# Reading antibody mutations against a bacterial FHA domain-containing protein

The target is a bacterial FHA domain-containing protein, and the binder is an antibody Fv. Every structure here is a computer model, and every binding outcome is predicted from those models rather than measured.

Target sequence: MAHRYKLGKGETCSLLVEEESISPEHAVFIDCGDYLRIEDISKNGTYLVRHSVRRRLTKHVIEPLRNDDVLFFGYMDQAFDVHEIFSQIKAMRLPVGSQRVRCGVHGIIHMENKRCPLCPP

Starting design: VH: QVQLQQSGAELVKPGASVKLSCKASGYTFTKYFMYWVKQRPGQGLEWIGEIYTRRGKTNFNEKFKSKATLTVDKSSSTAYMQLSSLTSEDSAVYYCTRPWREQYWGQGTLVTVSA VL: DIQMTQSPASLSVSVGETVTITCRASENIDEFLAWYQQKQGKSPQLLVYAADKLADGVPSRFSGSGSGTQYSLKINSLQSEDFGSYYCQHHYKRPFTFGGGTKLEIK

Computed backbone of the complex, before any changes:
Amino acid sequence: MAHRYKLGKGETCSLLVEEESISPEHAVFIDCGDYLRIEDISKNGTYLVRHSVRRRLTKHVIEPLRNDDVLFFGYMDQAFDVHEIFSQIKAMRLPVGSQRVRCGVHGIIHMENKRCPLCPP
Amino acid sequence: QVQLQQSGAELVKPGASVKLSCKASGYTFTKYFMYWVKQRPGQGLEWIGEIYTRRGKTNFNEKFKSKATLTVDKSSSTAYMQLSSLTSEDSAVYYCTRPWREQYWGQGTLVTVSA
Amino acid sequence: DIQMTQSPASLSVSVGETVTITCRASENIDEFLAWYQQKQGKSPQLLVYAADKLADGVPSRFSGSGSGTQYSLKINSLQSEDFGSYYCQHHYKRPFTFGGGTKLEIK
């Protein structure tokens, strides 16, 4: 089972971002071991910059992230480096007994700190 | 208080290079992009390019790709733009700006290229 | 590159009138559009971001609208301090080009 981490300003979020344009539950990150997937669930959007193009993520659609991607949440001016978000998520993992997880997308069991072999890079 | 303080006016000869600075204060420099904008006297605005201050990655308007070089010094929270092979077409005010909703602009640096 | 066609290039109006400035993009920019005001001798200042969101401190007489390739800035009940130049800029894909500008003169 892939671990899920909520980003937002609400009390249930593991990744807290306190800003007025941010939803209480704004986005969900899915830890696929070696990379992240993201689902936007926000009111004001989540924006991806890749290959010089800014795109609003489709709400409720799970998409893969690359380490060199940059995200913007709501109308925040702050750039969020996916590599940095991933480092924060890695620090939240249970260190003892590195658990086996099932990919939330493909159902393949893999080590929690390794990507699902069927998830794209 | 967020500020972008740009270096002073430059009077330079054709063919020379100049390096302009933009010192940021009042915010975490490495969390934001920095844009550079050109404005010739009495003319409109031109986007030169940008730098992601955390990684030093740049993107340019193709018009300026061979003219401008963008760098940062993270320890001093300073962005730099070097303009090379100056001609009279490069005489302008150059702005640095932190884009988007809480947007901030430097005061501009006048570059004058004169024989 | 996306071309931004801004009109009119200049406009002469009286205090109290309503002004509309338009900006057409050569391709869809998905509301990634900003409007700026520039007073002579000063840096540009943001008026509108994301096509229709007012920047902090901007009077409510300013409003932005549009989608796709067509965008407008509207100034209701024009004030004497509103004279100057106005620019649109897209933030959709690099390079982030500006419109040619509109010089607003008060009669």

H: and L: mark the binder's heavy and light chains, each numbered sequentially; residues without a prefix belong to the target.

At the start, CDR-H1 and CDR-H3 meet the target loop around Asp77, Gln78 and Ala79, while CDR-H2 reaches the acidic Asp81 and Glu84. The light chain rests on Tyr47, Tyr75 and the stretch from Ser52 to Arg54. Each step mutates the running best, initially this design, and is compared with it.

## Step 1: H:F33L/H:R101I

H:Phe33 packs against target Phe72 and Ala79. H:Arg101 forms a salt bridge with Glu20, and its backbone hydrogen-bonds to Asp77. Would you expect the H:F33L/H:R101I variant to bind less well?

Result: Yes, it is predicted to bind far less well.

No reliable pose emerges. Losing either the aromatic ring or the positive charge could be responsible.

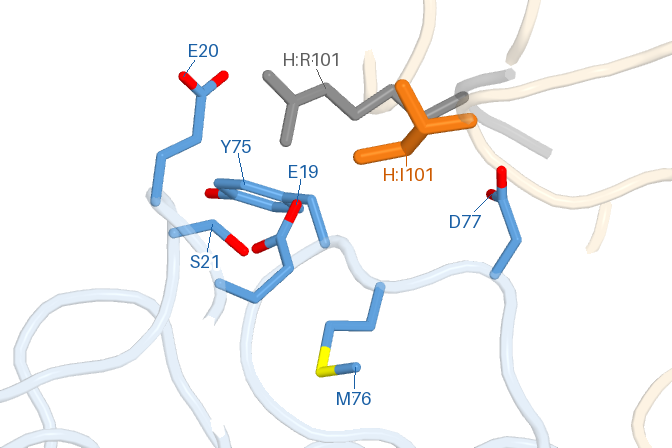
H:R101I laid onto the earlier pose near target Glu20, Tyr75 and Asp77, with the old side chain gray, the new one orange and target residues blue. Here and below, any dashes link polar atoms that lie close in one sampled model; the description keeps to bonds found in a majority of the models.

## Step 2: H:F33L/L:R94Y

H:Phe33, which lies against Phe72 and Ala79, again becomes leucine. L:Arg94 in CDR-L3 packs against target Ser52 and hydrogen-bonds to its backbone. Does H:F33L/L:R94Y strengthen or weaken the modelled complex?

Result: It is predicted to weaken it greatly.

The binder's placement becomes uncertain. Suspicion falls on H:F33L, shared with step 1, but it has not been tested alone.

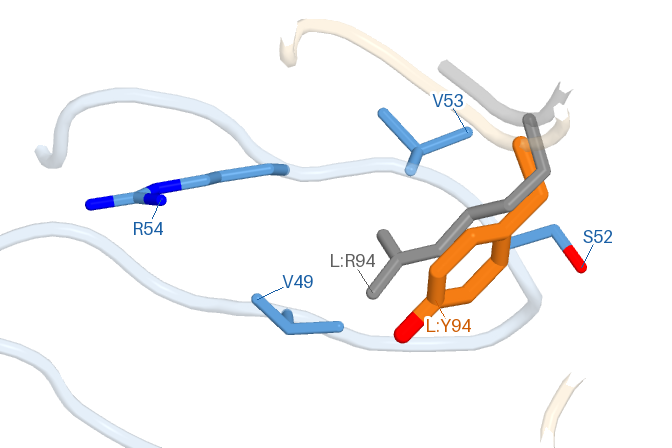
L:R94Y beside target Ser52, Val53 and Arg54.

## Step 3: H:K31Q

H:Lys31 in CDR-H1 touches target Gln78 and makes a backbone-to-backbone hydrogen bond with Ala79. Would the H:K31Q variant be predicted to bind less well?

Result: No, it is predicted to bind about as well, so the starting design stays.

Glutamine keeps these contacts and adds a hydrogen bond to Gln78. The new bond may gain little because it replaces bonds to water.

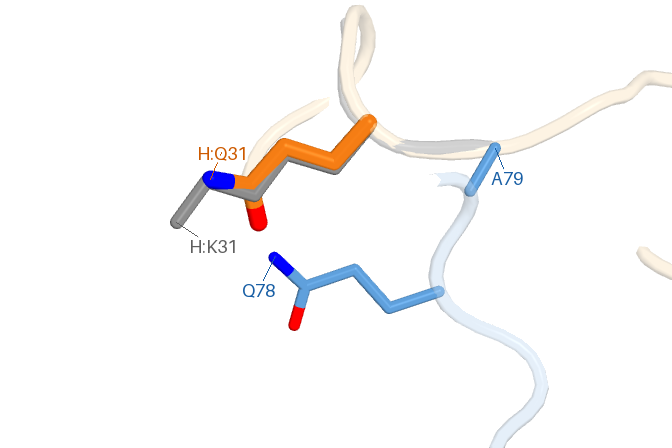
H:K31Q beside target Gln78 and Ala79.

## Step 4: H:Y52L

H:Tyr52 in CDR-H2 rests on target Ala79. True or false: H:Y52L would boost predicted affinity.

Result: False; predicted affinity drops sharply.

The model finds no dependable pose. Leucine lacks both the flat ring and the hydroxyl, and either may matter here.

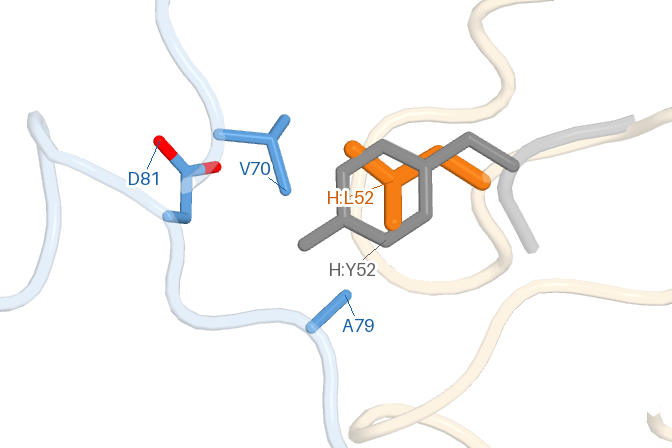
H:Y52L near target Val70, Ala79 and Asp81.

## Step 5: H:Y32W

H:Tyr32 in CDR-H1 lies against target Asp77 and Gln78. What is your verdict on H:Y32W: is predicted binding tighter, looser or the same?

Result: Much looser, by prediction.

With no trustworthy pose to inspect, we can only infer that tryptophan's larger ring fits this loop poorly.

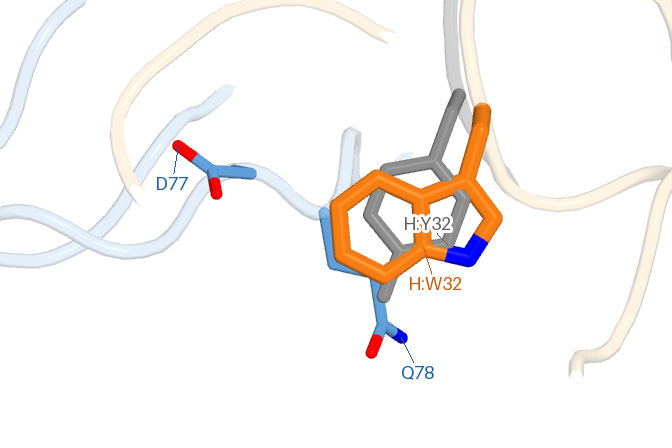
H:Y32W beside target Asp77 and Gln78.

## Step 6: H:Y32Q

Now glutamine replaces the same tyrosine against Asp77 and Gln78. Can you tell whether H:Y32Q damages the interface?

Result: Yes, predicted binding suffers badly.

The pose is again unresolved. Since neither a larger aromatic nor a flexible polar group substitutes, tyrosine's particular shape probably matters.

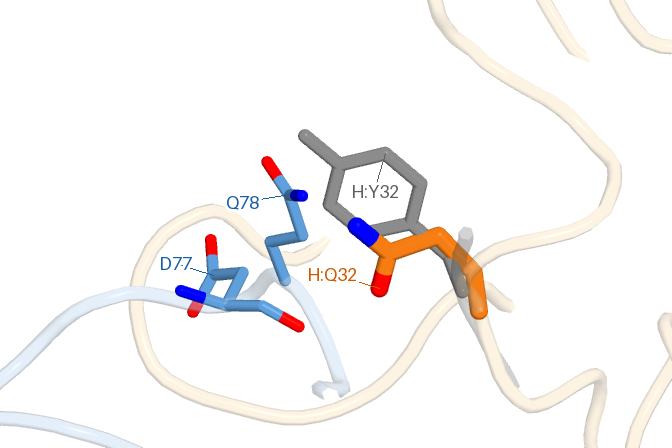
H:Y32Q beside target Asp77 and Gln78.

## Step 7: H:R54F

H:Arg54 in CDR-H2 forms salt bridges with target Asp81 and Glu84. Is the H:R54F variant expected to bind less well than the running best?

Result: No, it is predicted to bind better, and it becomes the running best.

Phenylalanine packs against both acids, while elsewhere L:Arg94 loses a hydrogen bond to Ser52. Exposed salt bridges often contribute little, so a rigid ring covering this surface may be worth more.

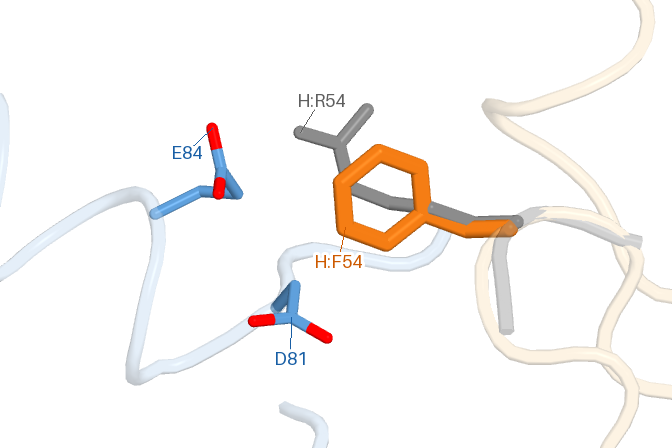
H:R54F beside target Asp81 and Glu84.

## Step 8: H:Y32N/H:R101E

H:Tyr32 contacts Asp77 and Gln78. H:Arg101 now pairs with target Glu19 and keeps its backbone bond to Asp77. Does H:Y32N/H:R101E strengthen or weaken the modelled complex?

Result: It weakens the modelled complex severely.

No convincing pose remains. Removing the tyrosine could suffice, and glutamate may also be repelled by the nearby acids.

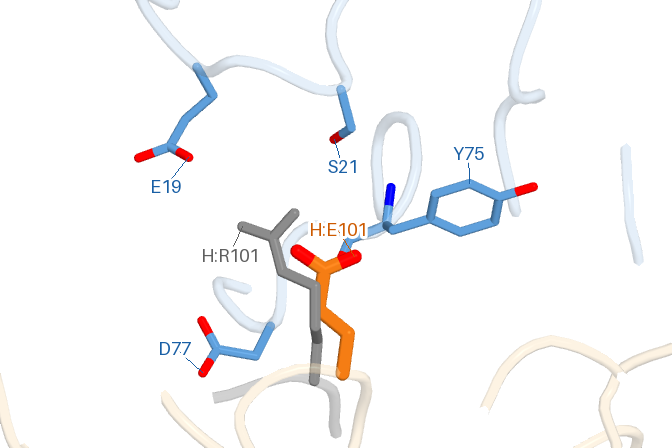
H:R101E near target Glu19, Tyr75 and Asp77.

## Step 9: L:R94N

L:Arg94 still packs against target Ser52, with a hydrogen bond between their backbones. Would the L:R94N variant be expected to bind less well?

Result: No, it is predicted to bind better, and it is carried forward.

Asparagine only grazes Ser52, so the contacts do not explain the gain.

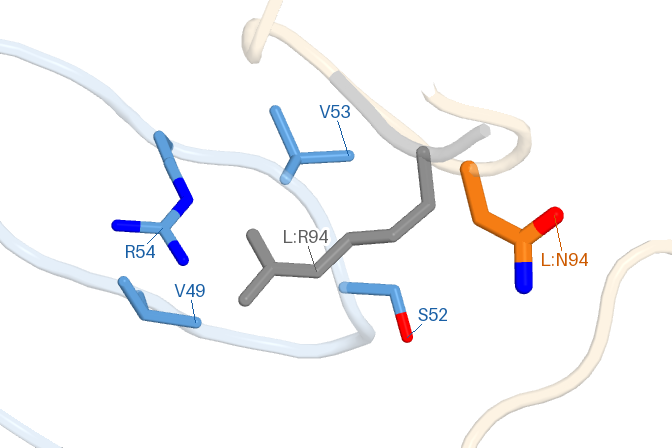
L:R94N near target Ser52, Val53 and Arg54.

## Step 10: H:R101H

H:Arg101 in CDR-H3 pairs with Glu19, touches Tyr75 and bonds to Asp77 through its backbone. True or false: H:R101H would raise predicted affinity.

Result: True, predicted affinity rises, giving a new running best.

Histidine gives up the salt bridge but keeps the other contacts, adding hydrogen bonds to Asp77 and the Tyr75 backbone. Its compact polar ring seems to suit this loop.

Nearby, Asp77 loses its salt bridge with H:Arg98 but also its unfavorable closeness to the negative charge of H:Glu102. L:Lys93 slips off Val53.

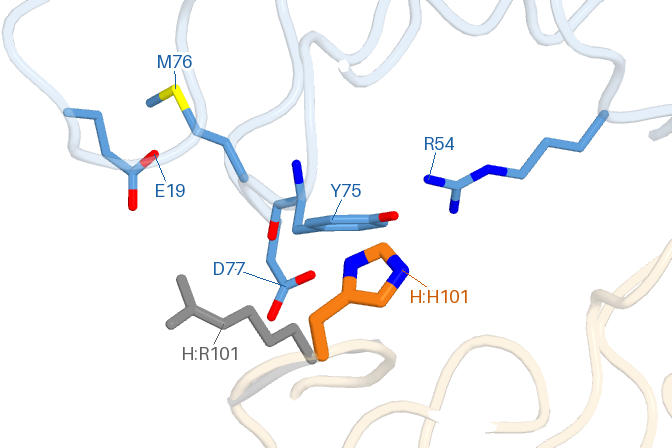
H:R101H near target Glu19, Tyr75 and Asp77.

## Step 11: H:K31N

H:Lys31 still touches Gln78 and bonds to the Ala79 backbone. Is predicted binding with H:K31N tighter, looser or the same?

Result: The same, as computed, so lysine stays.

Asparagine preserves both contacts. Together with step 3, this suggests that the backbone matters more here than the side chain.

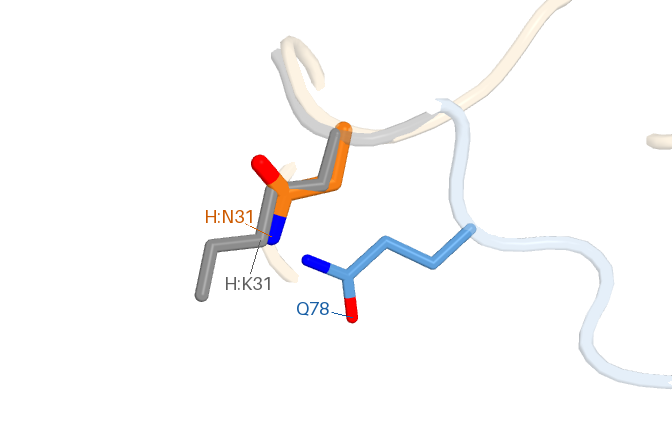
H:K31N beside target Gln78.

## Step 12: L:H91N/L:P95S

In CDR-L3, L:His91 only brushes target Arg54, and L:Pro95 has no consistent target contact. Would you say L:H91N/L:P95S damages the interface?

Result: No, predicted binding benefits, and both mutations are kept.

Neither new residue gains contacts, but their neighbors do. L:Lys93 and L:Asn94 pack against Val53, and L:Lys93 bonds backbone to backbone with Arg54. Meanwhile, hydrogen bonds from H:Arg55 to His83 and from H:Asn59 to Ser52 disappear.

The loop may settle better along the target strand, though neither mutation can be credited alone.

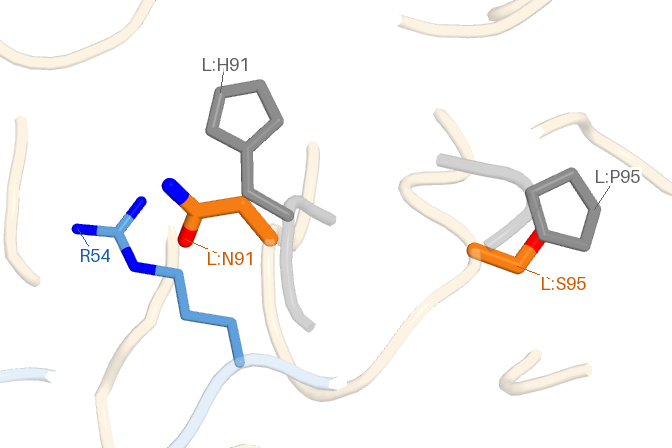
L:H91N/L:P95S with target Arg54.

## Step 13: L:A50I

L:Ala50 in CDR-L2 scarcely reaches target Tyr75. Would you expect L:A50I to bind less well than the running best?

Result: No, comparable binding is expected, and alanine stays.

Isoleucine does pack against Tyr75. L:Tyr49 and L:Lys53 already touch that ring, so extra coverage may add little.

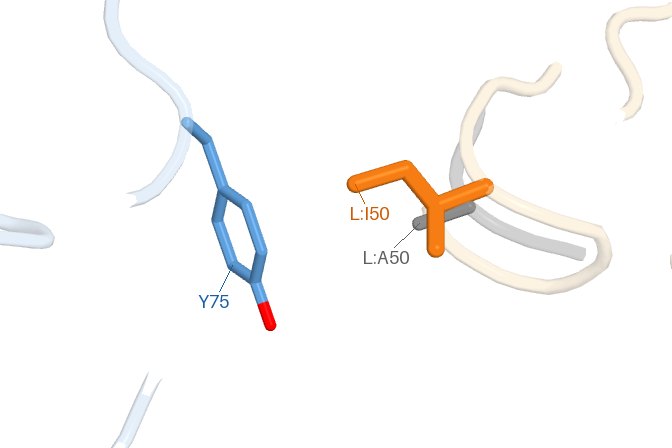
L:A50I beside target Tyr75.

## Step 14: H:Y32P

H:Tyr32 still sits against Asp77 and Gln78. Does H:Y32P strengthen or weaken the modelled complex?

Result: The prediction is a far weaker complex.

No pose can be trusted. Proline removes the tyrosine ring and may also distort the backbone beside the bond to Ala79.

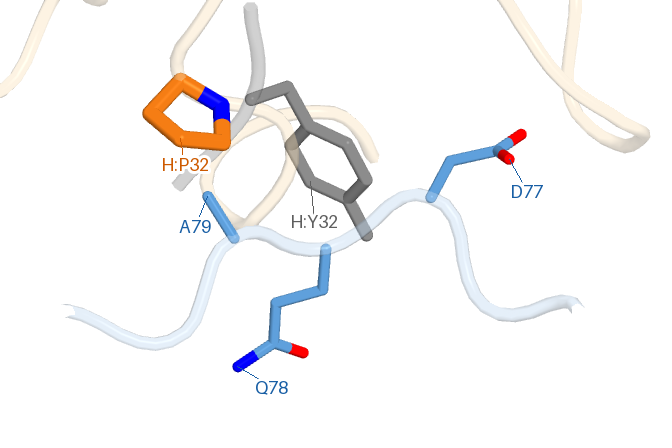
H:Y32P laid onto the earlier pose near target Asp77, Gln78 and Ala79.

## Step 15: H:F33Y

H:Phe33 in CDR-H1 packs against target Phe72 and Ala79. Would the H:F33Y variant be expected to bind less well?

Result: No, it is predicted to bind about as well, so phenylalanine stays.

Tyrosine makes the same contacts, suggesting that the ring does the work and the hydroxyl is merely tolerated.

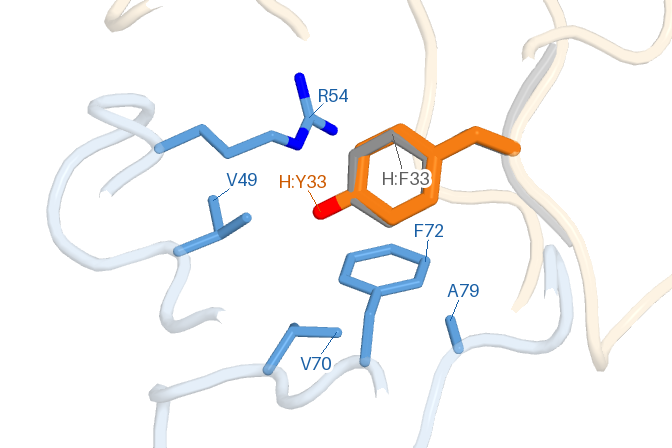
H:F33Y near target Val70, Phe72 and Ala79.

## The final design

The best design comes from step 12 and carries H:R54F/H:R101H/L:H91N/L:R94N/L:P95S. It has a confidently modelled interface and is predicted to bind far better than the start.

Final design: VH: QVQLQQSGAELVKPGASVKLSCKASGYTFTKYFMYWVKQRPGQGLEWIGEIYTFRGKTNFNEKFKSKATLTVDKSSSTAYMQLSSLTSEDSAVYYCTRPWHEQYWGQGTLVTVSA VL: DIQMTQSPASLSVSVGETVTITCRASENIDEFLAWYQQKQGKSPQLLVYAADKLADGVPSRFSGSGSGTQYSLKINSLQSEDFGSYYCQHNYKNSFTFGGGTKLEIK

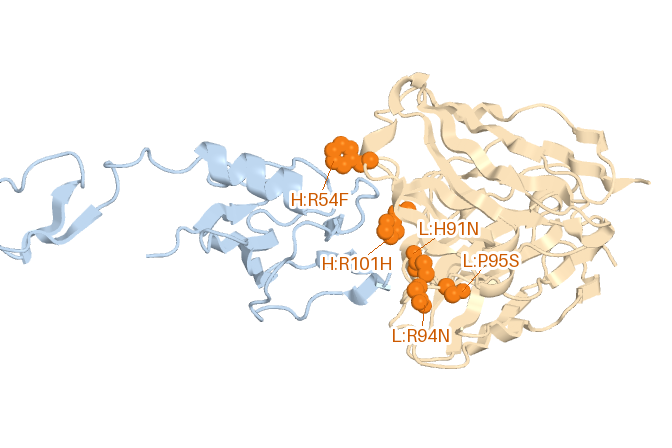
The final complex, with the target pale blue, the binder pale orange and side chains that differ from the start as orange spheres.

## What this target wants

The predictions favor rings around the target loop from Tyr75 to Ala79. They call for tyrosine at H:32 against Asp77 and Gln78, phenylalanine or tyrosine at H:33 against Phe72 and Ala79, and histidine at H:101 bonding to Tyr75 and Asp77. They also favor tyrosine at H:52, which in the final model packs against Val70 and Ala79 and hydrogen-bonds to Asp81. The untested H:Trp100 contacts target Arg54, Phe72 and Asp77.

At Asp81 and Glu84, the models prefer phenylalanine to arginine at H:54, with H:Arg55 supplying salt bridges. Along Val53 and Arg54, they favor asparagine at L:94 and the pairing of L:Asn91 with L:Ser95. H:31 and L:50 accept the substitutions tried without benefit.

The predictions argue against replacing H:Tyr32 or putting leucine at H:52. Leucine at H:33, isoleucine or glutamate at H:101, and tyrosine at L:94 also deserve caution, though each appears only within a double mutation.